Fitting a minibinder to the aromatic face of a cold-shock domain

A phenylalanine lies exposed on the β-sheet of the target, a bacterial cold-shock domain (CSD)-containing protein. Other aromatic side chains surround it, and lysines and arginines line the edge of the patch they form. The binder is a helical miniprotein of 89 residues. Nothing here has been tested at the bench: all structures and all effects on binding are computed.

Target sequence: MNKQFGTVKRFNKIKGYGFITPDTGESEVFVHFSEVAVAGYKELKENQRISYVLREGEKGLFATKVEIISPI

Starting binder: QRRRYRLSDDMYIEEEELENSESSRRAVRRAFRYFRRKGLNPLEIVREIMKFAFSLRGGYRDFIDALFDEMEEQGVDSLKIDFEEIFSQ

That phenylalanine is the target's Phe30, and its neighbours include Tyr17, Phe19, His32 and Phe62. The binder meets them mainly with its fourth and fifth helices. Each candidate carries one or more swaps in the binder and is compared with the reference, the best design so far, which is initially the starting sequence.

Swap in Gly58Arg/Phe68Asp/Ser78Val and the binder is predicted to bind more weakly, with no reliable pose. In the reference, Phe68 on helix 4 rests against the target's Lys15, Tyr17 and Phe30, and Ser78 hydrogen-bonds from a loop to the target's His32; the binder's Gly58 makes no lasting contact. A charge on the aromatic patch and a lost hydroxyl are both plausible costs, but they cannot be separated.

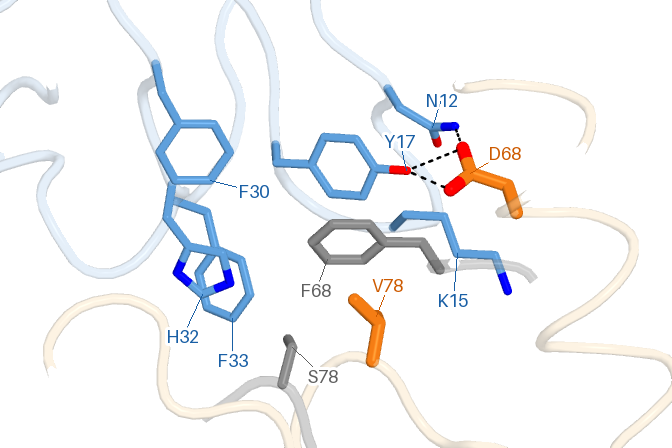
Phe68Asp and Ser78Val near the target's Lys15, Tyr17, Phe30 and His32, with old side chains in gray, new ones in orange and target residues in blue. Here and below, any dashes link polar atoms that lie close in one sampled model; only those that persist from model to model count as bonds in the text.

With Asp65Glu/Leu79Met/Phe87Tyr, the binder is expected to bind much as before. Glu65 keeps the salt bridge to the target's Arg10 but packs on Tyr17 instead of hydrogen-bonding to it, and Met79 touches the target's Ser34 as well as Phe33. On helix 5, Tyr87 retains the target's Gly60 and Phe62 while losing Phe30, Leu61 and a backbone hydrogen bond to Glu58. Gains and losses may cancel.

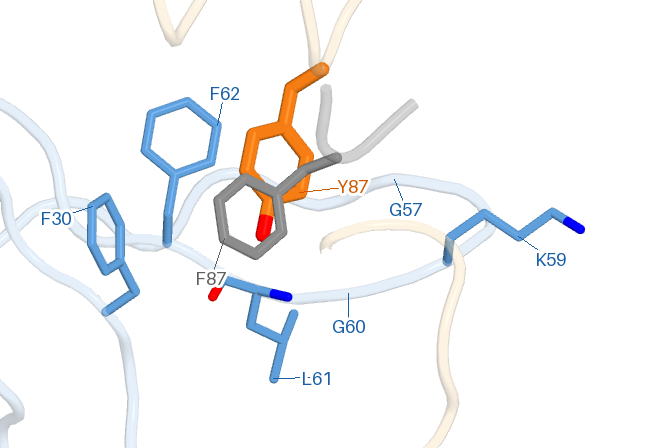
Phe87Tyr beside the target's Phe30, Gly60, Leu61 and Phe62.

Predicted binding under Ser55Val/Arg57Met/Phe83Lys is impaired, and no dependable pose emerges. The binder's Ser55 and Arg57 only graze the target loop around Lys59, whereas Phe83 on helix 5 lies against the target's Phe30 and His32. Replacing that ring with a charge is the likeliest cause, though it is not tested alone.

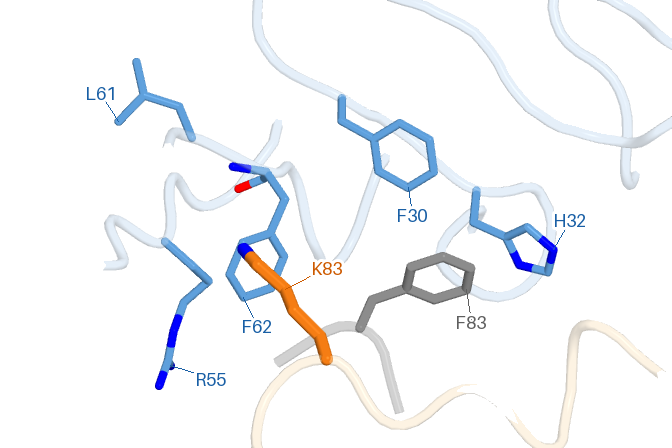
Phe83Lys, laid onto the earlier pose, near the target's Phe30, His32 and Phe62.

Swap in Glu84Trp and the modelled binder holds about as well as the reference. This helix 5 position gives up its salt bridge to the target's Arg55 and instead packs on Arg55 and Glu56, while still touching Phe62. The broad indole may repay the lost charge pair.

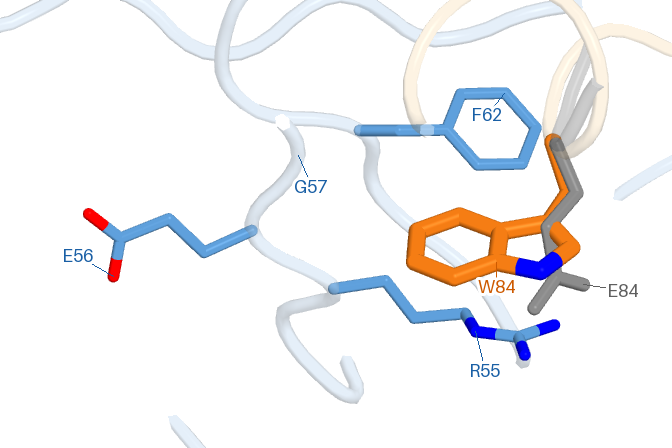
Glu84Trp beside the target's Arg55, Glu56 and Phe62.

With Ile64Trp/Ile86Gln/Ser88Arg, predicted affinity stays about level. On helix 4, Ile64 touches the target's Tyr17, and tryptophan extends that contact to Phe19 and Phe30, while the binder's Arg61 loses its contacts with the target's Phe19 and Glu28. Neither Gln86 nor Arg88 engages the target steadily. Covering more of the patch brings no net gain in this combination.

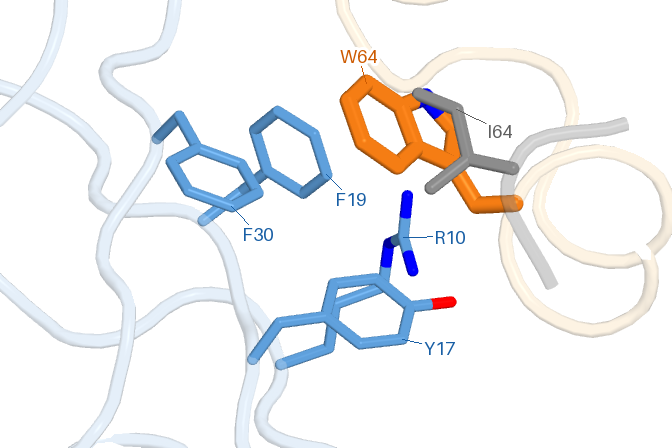
Ile64Trp among the target's Arg10, Tyr17, Phe19 and Phe30.

Binding under Glu84Asp is predicted to be preserved. The shorter acid still pairs with the target's Arg55 but no longer reaches Phe62. Together with the tryptophan result, this suggests a permissive position.

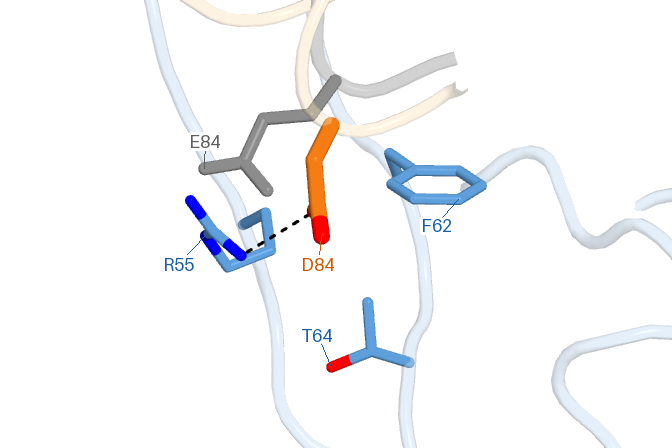
Glu84Asp near the target's Arg55 and Phe62.

Swap in Arg61Pro and computed binding again matches the reference. The binder's Arg61, on helix 4, has mixed surroundings: it packs on the target's Arg10 and Phe19 and pairs with Glu28, but its charge sits close to the like charges of Lys9 and Arg10. Proline merely brushes Arg10 and Tyr17, so it probably sheds the favourable contacts and the repulsion together.

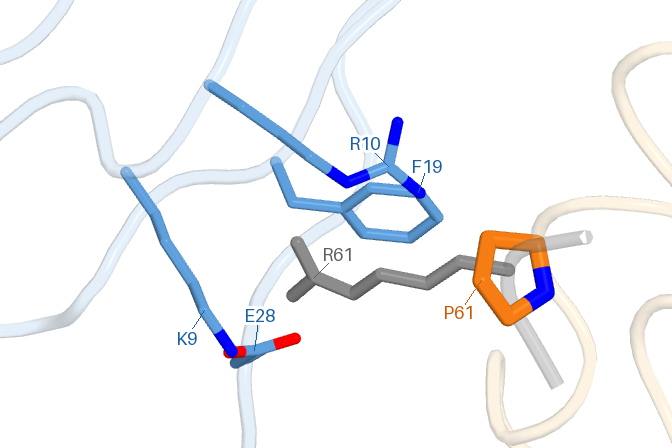
Arg61Pro facing the target's Lys9, Arg10, Phe19 and Glu28.

With Glu72Asp, the model expects binding to stay as it is. Glu72 on helix 4 hardly reaches the target's Lys15, and aspartate forms a salt bridge with it. The binder's Asp69 already pairs with that lysine, which may leave little to gain from another acid.

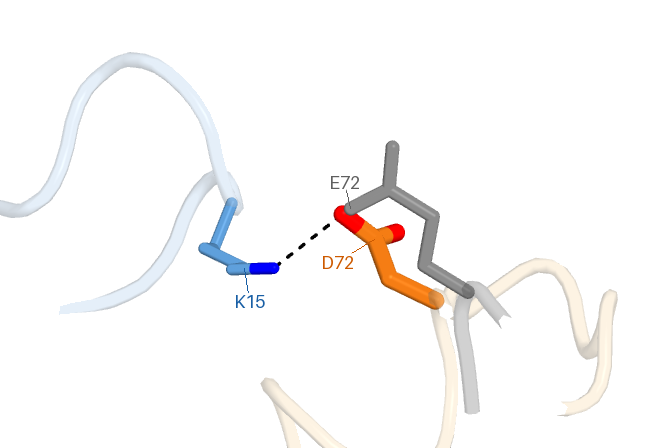
Glu72Asp beside the target's Lys15.

Binding under Arg61Glu is predicted to improve. Glutamate forms salt bridges with the target's Lys9 and Arg10 and keeps the packing on Arg10 and Phe19, although it now lies near the like charge of Glu28. The binder's Ile64 also gains contact with the target's Phe19, and Phe68 with His32. Since proline makes no difference here, the benefit seems to come from attracting the basic pair, beyond simply ending the repulsion. This candidate becomes the reference.

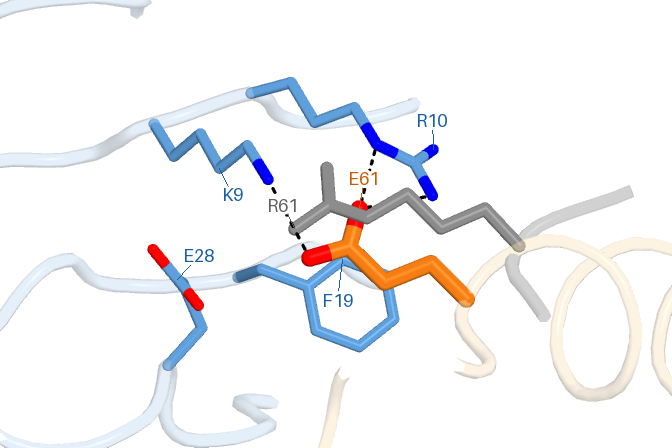
Arg61Glu facing the target's Lys9, Arg10, Phe19 and Glu28.

Swap in Phe87Val and the prediction is a stronger binder. In the current reference, Phe87 packs on the target's Gly60, Leu61 and Phe62. Valine keeps these contacts, adds Gly57, and makes backbone hydrogen bonds with Glu58 and Lys59. The binder's Arg57 also engages this target loop, and its Tyr60 gains contact with the target's Phe19. A compact side chain probably lets the two backbones approach more closely than a ring does. Val87 is carried forward with Glu61.

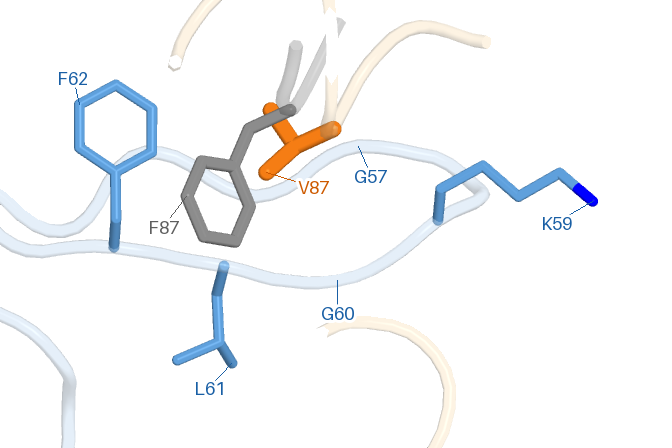
Phe87Val against the target's Gly57, Lys59, Gly60, Leu61 and Phe62.

With Phe68Met, the binder is expected to bind less avidly. Phe68 now spans the target's Lys15, Tyr17, Phe30 and His32, and methionine keeps only Tyr17. A flexible chain appears to be a poor substitute for a flat ring on this surface.

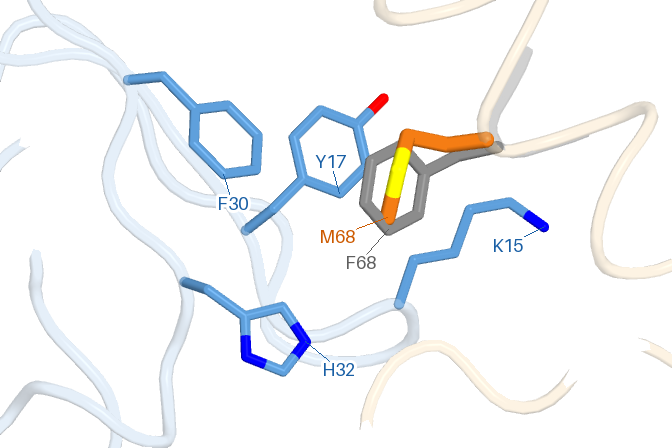
Phe68Met among the target's Lys15, Tyr17, Phe30 and His32.

Modelled binding under Ser78Tyr is impaired. The serine's hydrogen bond and packing with the target's His32 disappear, and tyrosine lies against Lys15 instead. The binder's Phe68 also loses His32, and Val87 loses its backbone bond to the target's Glu58. Such scattered changes suggest that the bulky ring shifts the whole binder.

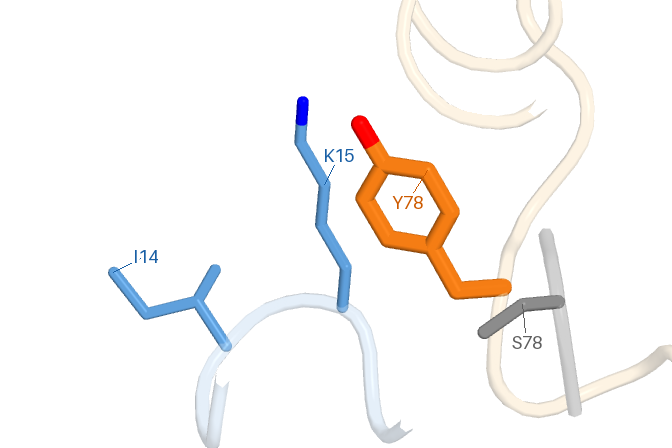
Ser78Tyr near the target's Ile14 and Lys15, with the old binder laid onto the new pose.

Swap in Phe68Ile and the binder comes out weaker in the prediction. Isoleucine touches the target's Lys15 and Tyr17 but falls short of Phe30 and His32. As with methionine, hydrophobicity alone does not seem to be enough.

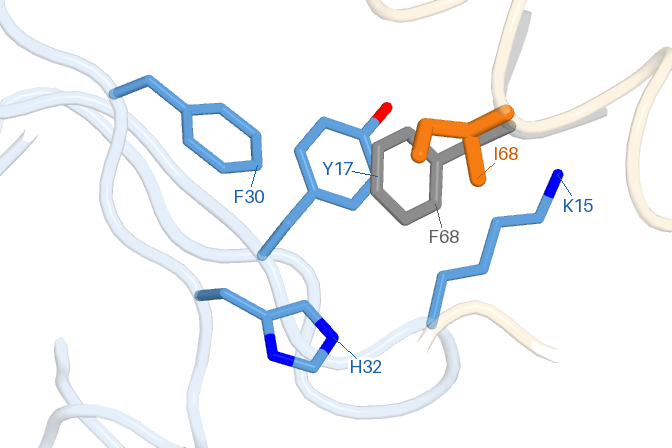
Phe68Ile among the target's Lys15, Tyr17, Phe30 and His32.

With Arg57Gln/Glu72Asp/Leu79Glu, predicted binding hardly moves. Glutamine abandons the arginine's salt bridge to the target's Glu56 and its contacts with Gly57 and Gly60. Asp72 keeps the pairing with the target's Lys15 that Glu72 makes in this reference, and Glu79 retains the target's Phe33 but not His32. The lost contacts appear to be dispensable.

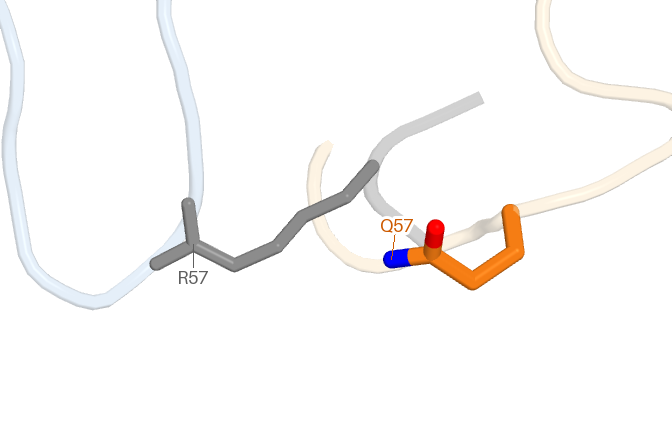
Arg57Gln, with the old binder laid onto the new pose and no target residue close enough to be drawn.

Binding under Ile64Leu/Asp65Glu/Leu79Asp is computed to be impaired. Leu64 keeps the target's Phe19 and Phe30 but loses Tyr17, and Glu65 still pairs with Arg10 but gives up the hydrogen bond to that same tyrosine. Asp79 loses the target's His32, while the binder's Phe68 slips away from Lys15 and His32. Glu65 and an acid at position 79 are each tolerated in earlier combinations, which casts some suspicion on Leu64 without isolating it.

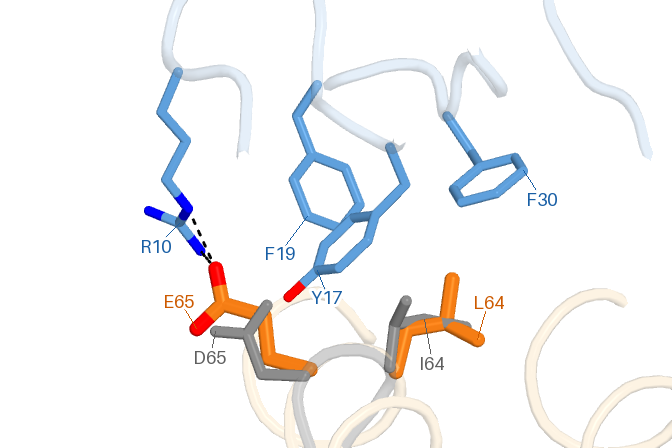
Asp65Glu and Ile64Leu beside the target's Arg10, Tyr17, Phe19 and Phe30.

Swap in Asn41Ser/Phe54Leu/Tyr60Leu and the binder is predicted to bind more strongly. Position 41 makes no steady contact with either side chain. On helix 3, Leu54 preserves the packing on the target's Phe30 and adds a backbone hydrogen bond to its Leu61. On helix 4, Leu60 stays on the target's Phe19 but loses the tyrosine's hydrogen bonds to the backbone of Glu28 and Phe30, and the binder's Ser55 and Arg57 also lose polar contacts. Smaller side chains may seat the helices better, but the contacts do not clearly explain the gain. All three swaps enter the reference.

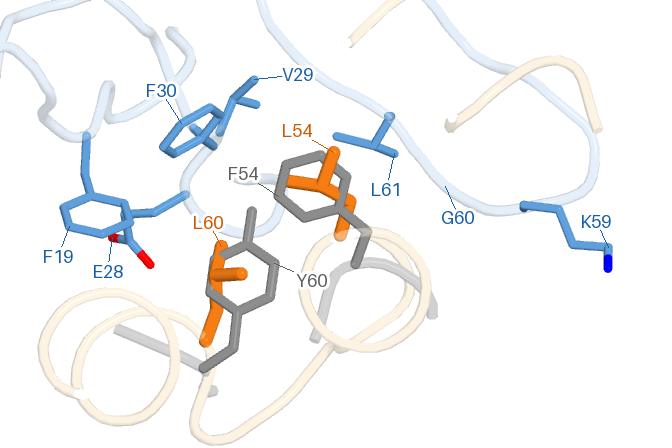
Phe54Leu and Tyr60Leu near the target's Phe19, Glu28, Phe30 and Leu61.

With Phe68Leu, the modelled binder holds the target less avidly. Leucine keeps Tyr17 and loses the target's Lys15, Phe30 and His32. Methionine, isoleucine and leucine all miss Phe30 and His32, which suggests that the reach and flat face of the ring are what count.

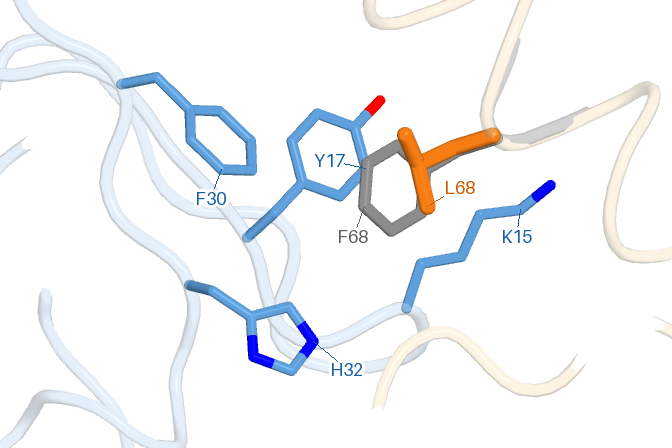
Phe68Leu among the target's Lys15, Tyr17, Phe30 and His32.

Binding under Asp69Trp is expected to be preserved. The salt bridge from helix 4 to the target's Lys15 is lost, and tryptophan finds no steady partner. The binder's Glu72 is available to the same lysine, which may explain the tolerance.

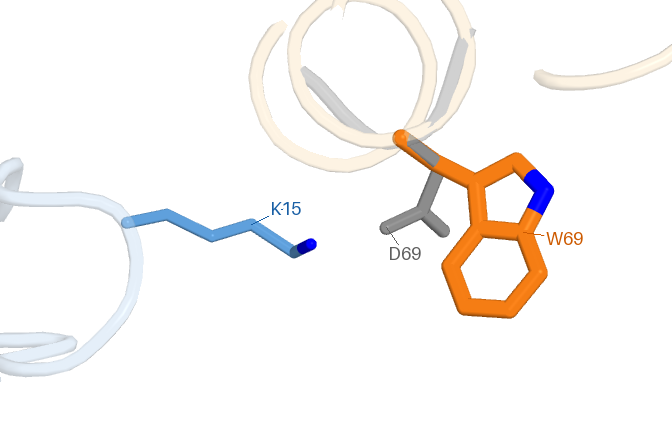
Asp69Trp near the target's Lys15.

Swap in Ile64Lys/Asp69Glu/Val87Lys and the predicted binder is far weaker, with no credible pose. In the reference, Ile64 sits on the target's Tyr17, Phe19 and Phe30, and Val87 fits against Gly57, Gly60 and Phe62. Lysines would bring charge into both close-packed sites on a face already rich in basic residues. They are likelier causes than the conservative swap at position 69, though neither is tested alone.

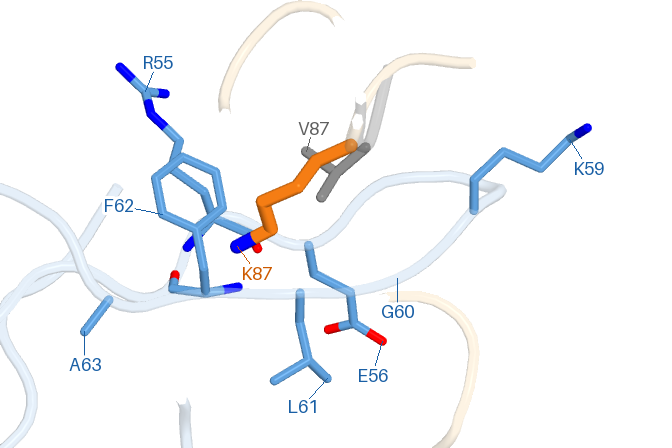
Val87Lys, laid onto the earlier pose, near the target's Arg55, Lys59, Gly60 and Phe62.

The best design overall carries Asn41Ser/Phe54Leu/Tyr60Leu/Arg61Glu/Phe87Val. It is predicted to bind far better than the starting design, and its interface is modelled with confidence.

Final binder: QRRRYRLSDDMYIEEEELENSESSRRAVRRAFRYFRRKGLSPLEIVREIMKFALSLRGGLEDFIDALFDEMEEQGVDSLKIDFEEIVSQ

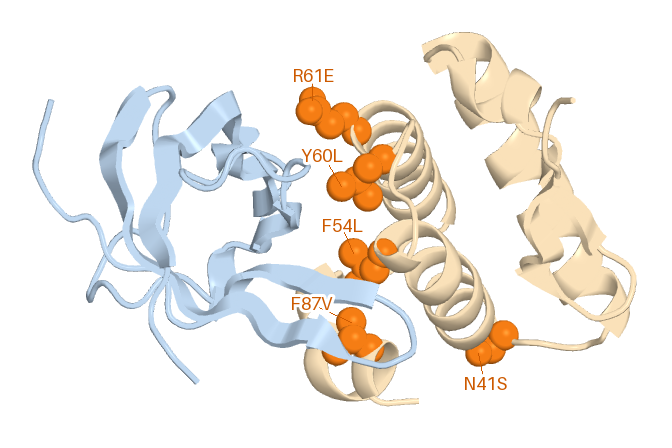
The final complex, with the target in pale blue, the binder in pale orange and the side chains that differ from the start as orange spheres.

The predictions favour a binder that covers the target's Phe30 and its aromatic neighbours with well-fitted nonpolar side chains. Phenylalanine at binder position 68 is the clearest preference, since every aliphatic replacement tried weakens modelled binding. Ile64 and Phe83 complete this core, with Leu54 and Leu60 alongside, although the evidence for these four comes only from combined swaps. Position 87 does best with a compact valine that lets its backbone bond to the target's Glu58 and Lys59, and position 78 with a small serine that hydrogen-bonds to the target's His32.

Around the core, the predictions favour an acid at binder position 61, facing the target's Lys9 and Arg10, with Asp65 also pairing with Arg10. The acids at 69, 72 and 84 meet the target's Lys15 and Arg55, but each tolerates the single swaps tried. The changes to avoid are loss of the ring at 68, bulk at 78 and, less certainly, charged side chains at 64, 68, 83 and 87.